An aspartate in a loop of the target, met by two side chains of the starting nanobody, marks the site considered here. The target is a polyketide cyclase/dehydrase/lipid transport protein from Pseudomonadota. All structures and outcomes described below are model predictions, and none comes from an experiment.

Target sequence: MSAWSKSYSHDIEAESSVVWSVLIDTATWKDWNAGVKSIQIEGDFIAGTHFAMELPDGDIIHSKLVSVVAQQRFTDESKLGETIIQVEHRIEPIAENKTRVIYAIDVRGPESQVIGEAVSEDFPSVMENLGKYIAHKRN

Starting nanobody (VHH): QLQLVESGGGLVQAGGSMRLSCAASRNGNFVYQGWHRQAPGKQRELVAKILLGDITYADSVKGRFTISRDNTKNTVYLQMNSLKVEDTAVYYCAAKTMSQEEYYWGQGTQVTVSS

In silico complex, binder last:
């Protein structure tokens, strides 16, 4: 059984509470994540809640929140065939108005490297656009 | 630029088998890889796809066609068994990355099933 993991970080000029509020507001994801056309979440943003992510072409990926630690991190999990994808989204305050965002992907099962690279290729631009979205909202 | 090139099409008798290949010019980090077809006078339709790890087949080909990939060759295959005259079409491979809205398309390869 193969495994693959990688992490990415980006610093955002905002308070960590502001960054967190946007990260957990799935209604905003379409506005800063080019991989998201829409999100249908089936309850509150807590562990155990399922959501469906619609890609730009209309394909749907079904996911579950497996961990939510308020103001700190959350992890979602997607099962695709026999392959399991987990993405942790973590924030760390590094200054009064500066927050580090970390996306850490872990893929286990068949074709883990190919799948992990495909899923995470746009993470740098997703995080950069998150920062731009927050900056525009505060003006 | 990234290109997708189909091969393996041609003429085959009903009940026969054929394997199509779709080679990508480089690793494209695709989230979607699939086969579509267009019969004369009809709209292009999905035949089979791999969405990350999930495989889906159109009802009309389920049990007869198999999609697979060889990641070391950047190639996706369509194994077509028990072919019917109704399978006659131009077959196109398609692929896209996570954030792309539009697919990369191959040029298409003709499959003709004679009775």

Residues are numbered sequentially along each chain, without an antibody numbering scheme. The target's loop aspartate is Asp57, with Asp59 close by on a strand. The site also includes Leu80, Glu111 and a helix that presents nonpolar Ile115, Ala118 and Val119 beside acidic Glu117, Glu121 and Asp122. The nanobody engages this surface with its three binding loops, CDR1 to CDR3, and part of its framework. Each design modifies the running best, which at first is the starting sequence.

## Design 1: F30K

Phe30 in the binder's CDR1, which only grazes target Ala118, becomes lysine. The calculation strongly disfavors the substitution and gives no reliable pose. So slight a contact does not explain the loss; the ring may instead support the shape of its own loop.

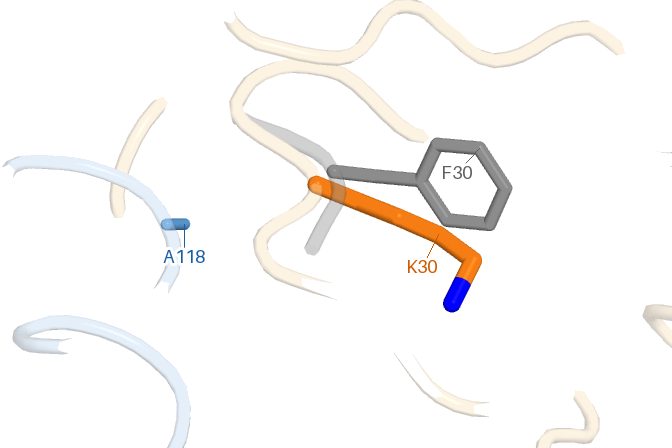
F30K laid onto the earlier pose near target Ala118, with the old side chain gray, the new one orange and the target blue. Only one of the repeated predictions is pictured each time, with dashes for its possible hydrogen bonds; some don't hold up in repeat predictions, and the text doesn't count them.

## Design 2: S99Y

Tyrosine replaces Ser99, a CDR3 residue resting against target Ala34. The result is a large predicted loss. The binder cannot be placed with confidence, perhaps because the ring is hard to accommodate where serine fits.

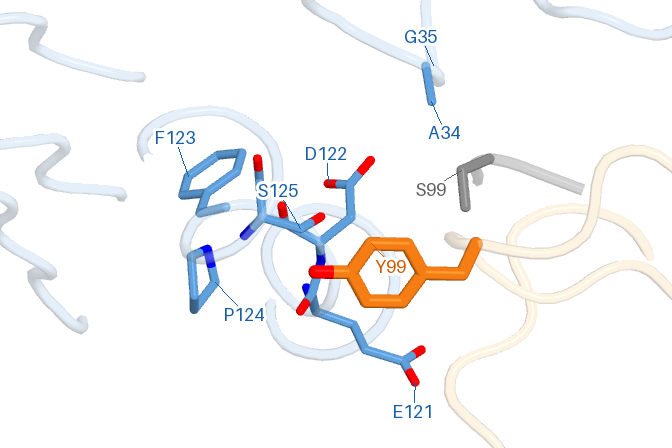
S99Y laid onto the earlier pose, with target residues including Ala34, Gly35 and Asp122.

## Design 3: Y103K

Tyr103 in CDR3 lies against target Asp57 and forms a hydrogen bond with it. With lysine in its place, the design ranks higher and becomes the running best. Lys103 forms a salt bridge with Asp57, and binder Lys96 gains one too. The carboxylate probably prefers a positive partner to a neutral hydroxyl.

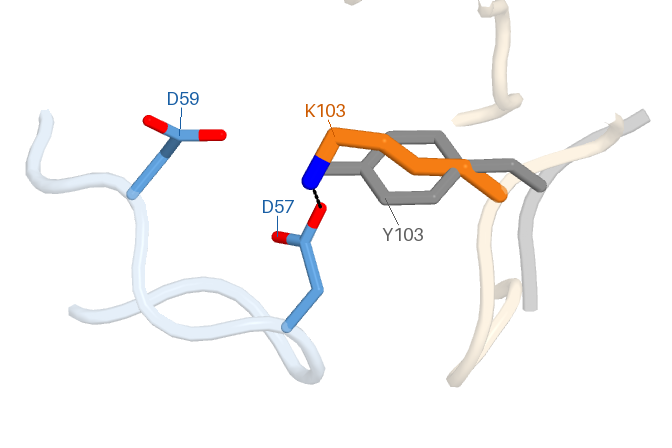
Y103K with target Asp57 and Asp59.

## Design 4: S99Y

With Lys103 in place, binder Ser99, still touching target Ala34, is changed to tyrosine. The predicted effect is strongly negative, and no dependable pose emerges. The added charge elsewhere in CDR3 does not appear to make the ring easier to fit.

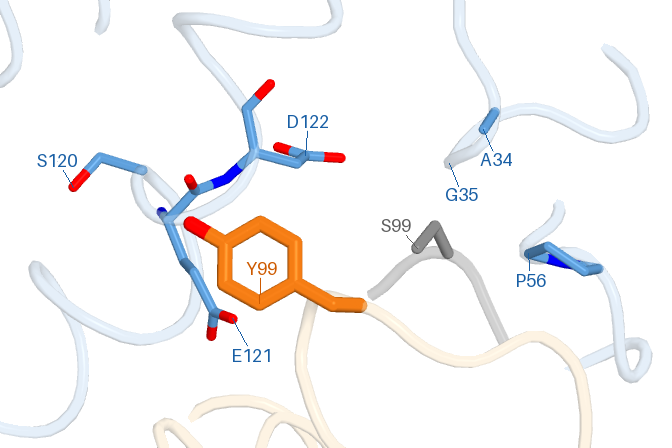
S99Y laid onto the earlier pose, with target residues including Ala34, Pro56 and Glu121.

## Design 5: K96R

Arginine replaces Lys96 in CDR3, which contacts target Asp57 and pairs with its charge. This is a predicted gain, and the substitution is carried forward. Arg96 keeps both interactions, while binder Arg69 and Ser99 lose their packing against target Glu111 and Ala34, respectively. The contacts alone do not explain the gain, though arginine's broad guanidinium group may offer a carboxylate better hydrogen-bond geometry.

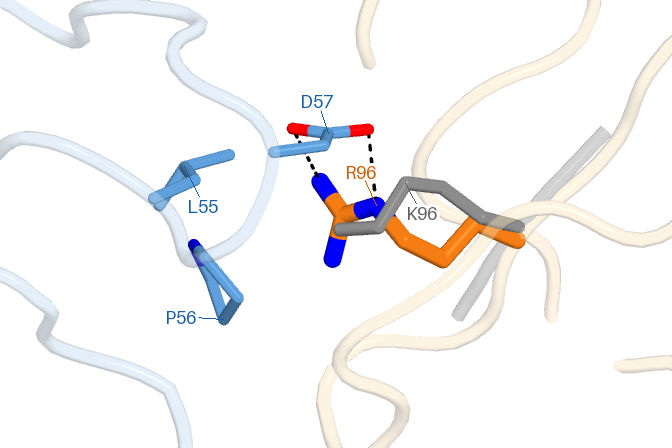
K96R with target Leu55, Pro56 and Asp57.

## Design 6: N29H

Asn29 in CDR1 lies along target Glu117, Ala118 and Glu121, with a hydrogen bond to the last. Histidine here is predicted to be harmless but no real help, so the running best stands. His29 retains Glu117 and Ala118 and lets go of Glu121, suggesting that the hydrogen bond is dispensable.

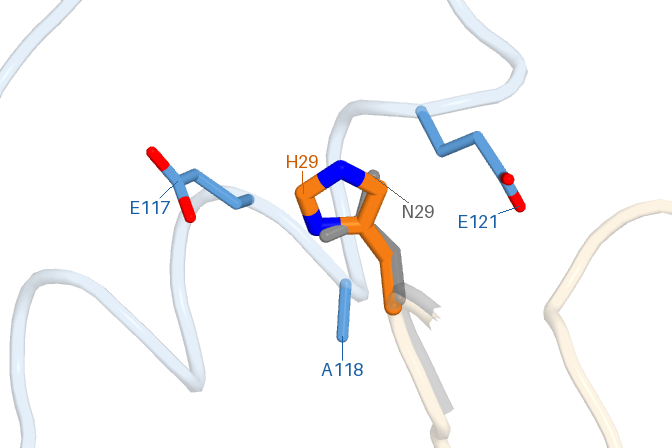
N29H with target Glu117, Ala118 and Glu121.

## Design 7: K49E

Lys49 in CDR2, a salt-bridge partner of target Asp59, becomes glutamate. The design ranks far lower. The binder adopts a different pose in which Glu49 has no consistent target contact, most likely because attraction to Asp59 has turned into repulsion.

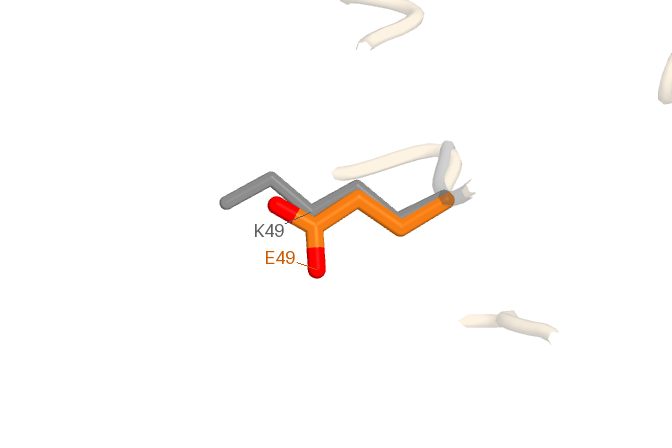
K49E with the old binder laid onto the new pose and no target residue near enough to draw.

## Design 8: L51Y

Tyrosine takes the place of Leu51, which sits against target Asp59 from CDR2. The substitution is predicted to be very harmful and leaves the binder's placement uncertain. A longer, rigid side chain may crowd this stretch of the target strand.

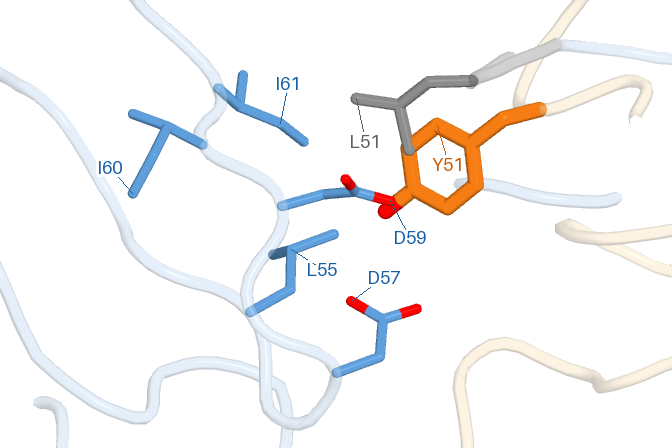
L51Y with target residues including Leu55, Asp59 and Ile61.

## Design 9: F30I

Binder Phe30, in marginal contact with target Ala118, is changed to isoleucine. A large predicted loss follows. Ile30 touches Ala118 just as lightly, and binder Lys103 even gains a salt bridge to target Asp59, so the contacts offer no explanation. Nonpolar character alone seems insufficient here, and side-chain shape may matter to the loop.

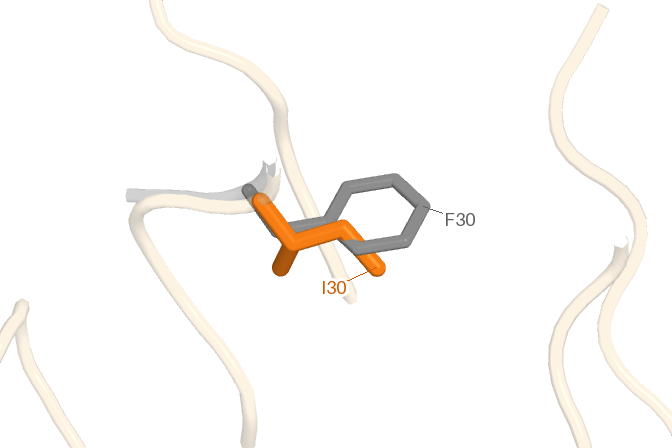
F30I, with no target residue near enough to draw.

## Design 10: F30L and V31A

Two CDR1 residues change together: Phe30, which brushes target Ala118, becomes leucine, and Val31, which packs against it, becomes alanine. The pair is favored by the calculation and enters the running best. Both new residues only skim Ala118. Binder Arg96 now reaches target Leu55 and binder Ser99 regains target Ala34, while binder Met98 loosens from target Asp122. The loops may have settled differently, but neither substitution can be credited alone.

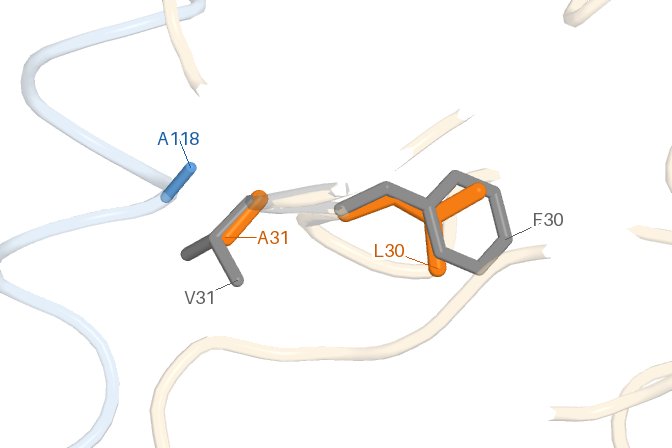
F30L and V31A with target Ala118.

## Design 11: S99Y

On the binder with the revised CDR1, tyrosine replaces Ser99 beside target Ala34. The design ranks lower, and serine stays. Tyr99 meets target Gly35 and Asp122 and forms a hydrogen bond to the backbone of Val119. Binder Leu51 gains target Ile61, but binder Arg96 loses target Leu55. Making room for the ring may cost more than its contacts return.

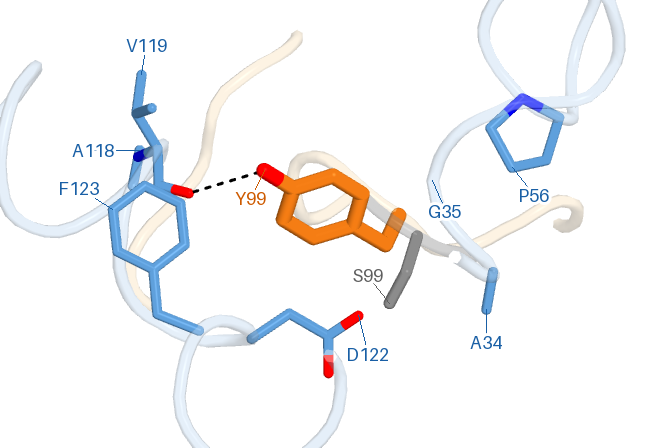
S99Y with target residues including Gly35, Val119 and Asp122.

## Design 12: N29V

Binder Asn29, now touching target Glu117 and Glu121 and hydrogen-bonded to the latter, becomes valine. The calculation strongly disfavors this design. Val29 contacts both glutamates and Ala118 without the hydrogen bond. Histidine gives up that bond harmlessly in an earlier background, so a likelier cause is that nonpolar, beta-branched valine suits the acidic surroundings or the loop backbone poorly.

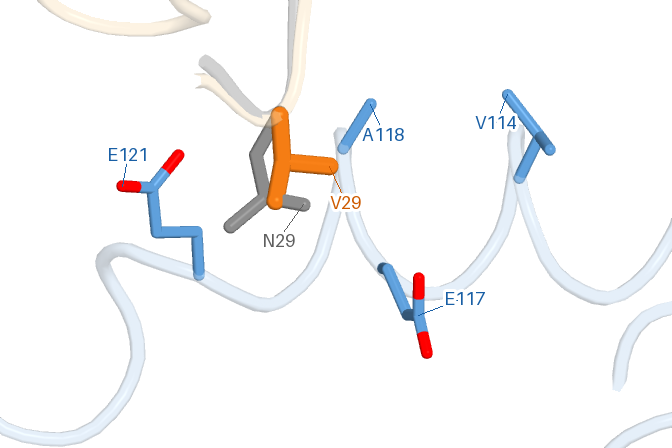
N29V with target Val114, Glu117, Ala118 and Glu121.

## Design 13: L51W and S99Y

Binder Leu51, against target Asp59, becomes tryptophan, and binder Ser99, against target Ala34, becomes tyrosine. Their joint predicted effect is strongly negative. Trp51 touches target Leu55 and Asp59, while Tyr99 spreads over target Gly35, Leu55, Glu121 and Asp122 and bonds to the Val119 backbone.

Binder Thr97 and Met98 also gain contacts, but binder Lys49 loses its salt bridge, and binder Leu52 and Arg96 leave target Val119 and Leu55, respectively. The rings appear to displace more valuable interactions, though their shares of the loss cannot be separated.

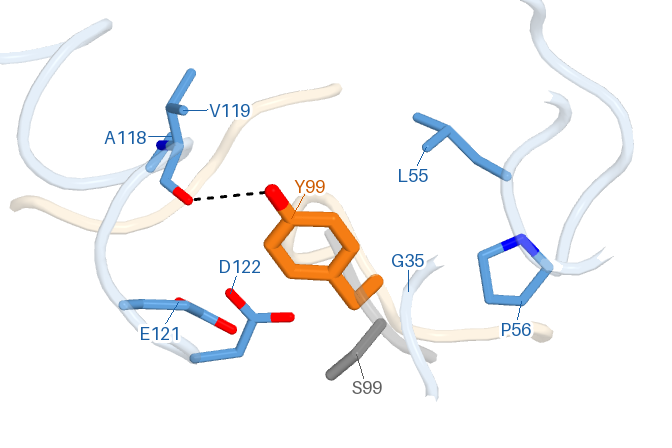
S99Y with target residues including Gly35, Leu55, Val119 and Asp122.

## Design 14: D54T and R96A

Threonine replaces CDR2 Asp54, which rests on target Leu80, and alanine replaces binder Arg96, which touches target Leu55 and forms salt bridges with both Asp57 and Asp59. The design ranks far lower and has no trustworthy pose. Removing the arginine's charge is a plausible cause, but D54T may contribute.

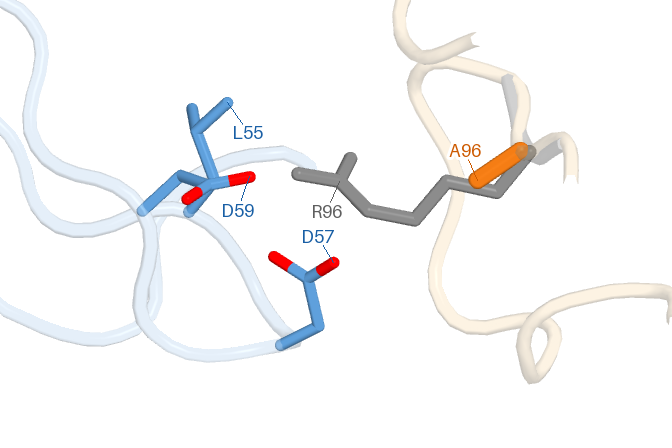
R96A laid onto the earlier pose, with target Leu55, Asp57 and Asp59.

## Design 15: M98H

Met98 in CDR3 lightly touches a mostly nonpolar patch that includes target Met53, Leu55, Ile61 and Val119. Changing it to histidine brings a large predicted loss, with no well-defined complex. Flexible methionine can probably adapt to this patch in a way that a rigid, polar ring cannot.

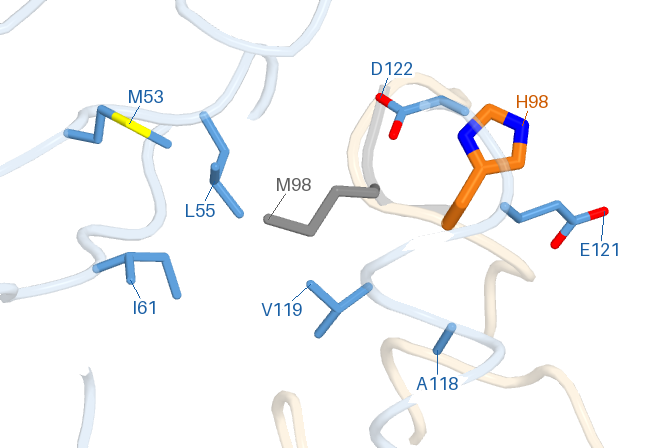
M98H with target residues including Met53, Leu55, Ile61 and Val119.

## Design 16: R96H

Binder Arg96, spanning target Leu55, Asp57 and Asp59, becomes histidine. This is predicted to be very harmful. His96 touches Asp57 and forms a hydrogen bond with it, but the salt bridges and the Leu55 contact disappear. Elsewhere, binder Leu52 loses target Ile115, and binder Arg69 gains packing against target Glu111. Shorter and mostly neutral, histidine likely lacks the reach and charge that lysine and arginine supply.

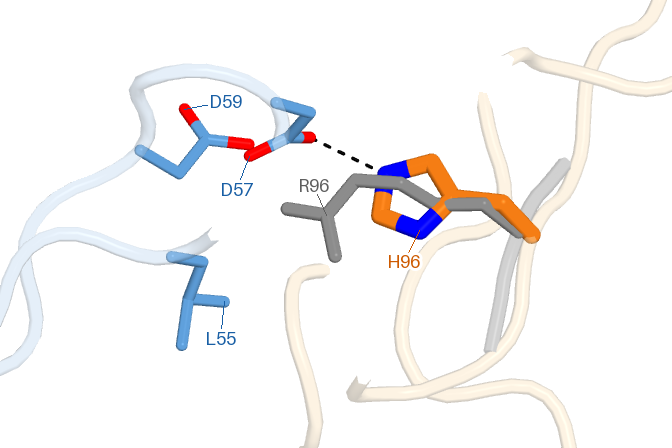
R96H with target Leu55, Asp57 and Asp59.

## Design 17: G53D

Aspartate replaces Gly53 in CDR2, which just reaches target Leu80, Gly81 and Ile115. The substitution is heavily disfavored by the calculation, and the pose is left unresolved. Crowding, repulsion from nearby target Glu111 or loss of glycine's backbone freedom could each be responsible.

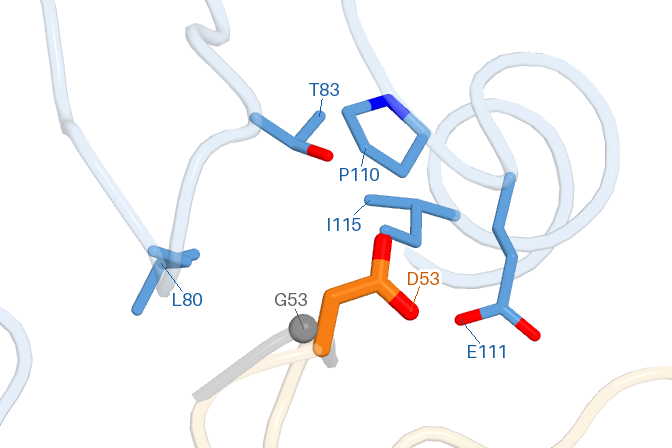
G53D laid onto the earlier pose, with target residues including Leu80, Glu111 and Ile115.

## Design 18: L52I

Leu52 in CDR2, nestled against target Leu80, Ile115 and Val119, becomes its isomer isoleucine. The predicted effect is negative, so leucine is retained. Ile52 has the same partners, which leaves the loss unexplained by contacts; branching closer to the backbone may make the fit less snug.

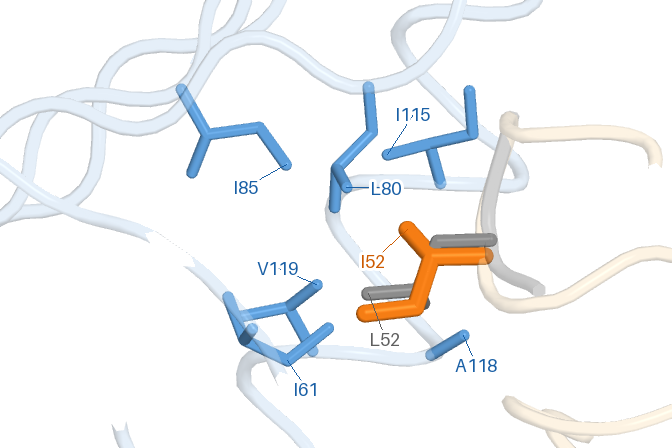
L52I with target residues including Leu80, Ile115 and Val119.

## The final design

Design 10 is the best overall, carrying F30L, V31A, K96R and Y103K. It ranks far higher than the starting nanobody, and its interface is predicted with confidence.

Final sequence: QLQLVESGGGLVQAGGSMRLSCAASRNGNLAYQGWHRQAPGKQRELVAKILLGDITYADSVKGRFTISRDNTKNTVYLQMNSLKVEDTAVYYCAARTMSQEEKYWGQGTQVTVSS

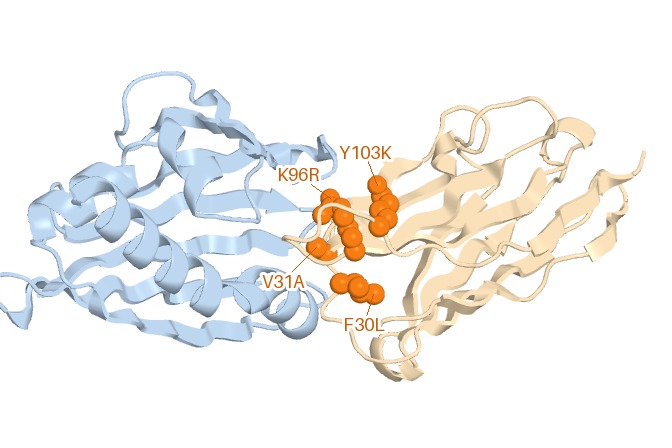
The final complex, with the target pale blue, the binder pale orange and the side chains that differ from the start as orange spheres.

## What the target wants from a binder

The predictions favor long, positive side chains facing target Asp57 and Asp59: lysine at binder positions 49 and 103, and arginine at 96. For the nonpolar part of the site they favor binder Leu52 against target Leu80, Ile115 and Val119, along with a flexible methionine at 98. Framework Arg69 and Asn71 supply polar contacts to target Glu111, although no substitution tests their importance.

In CDR1, the calculation accepts polar asparagine or histidine at 29 and favors Leu30 with Ala31 as a pair. It disfavors valine at 29 and lysine or isoleucine at 30.

Elsewhere in the binder, the predictions argue against acids at 49 and 53, histidine at 96 and 98, isoleucine at 52, and large aromatic rings in place of Leu51 or Ser99. They reward matched charge and well-fitted side chains more than added contacts, and even residues that hardly touch the target can be costly to replace.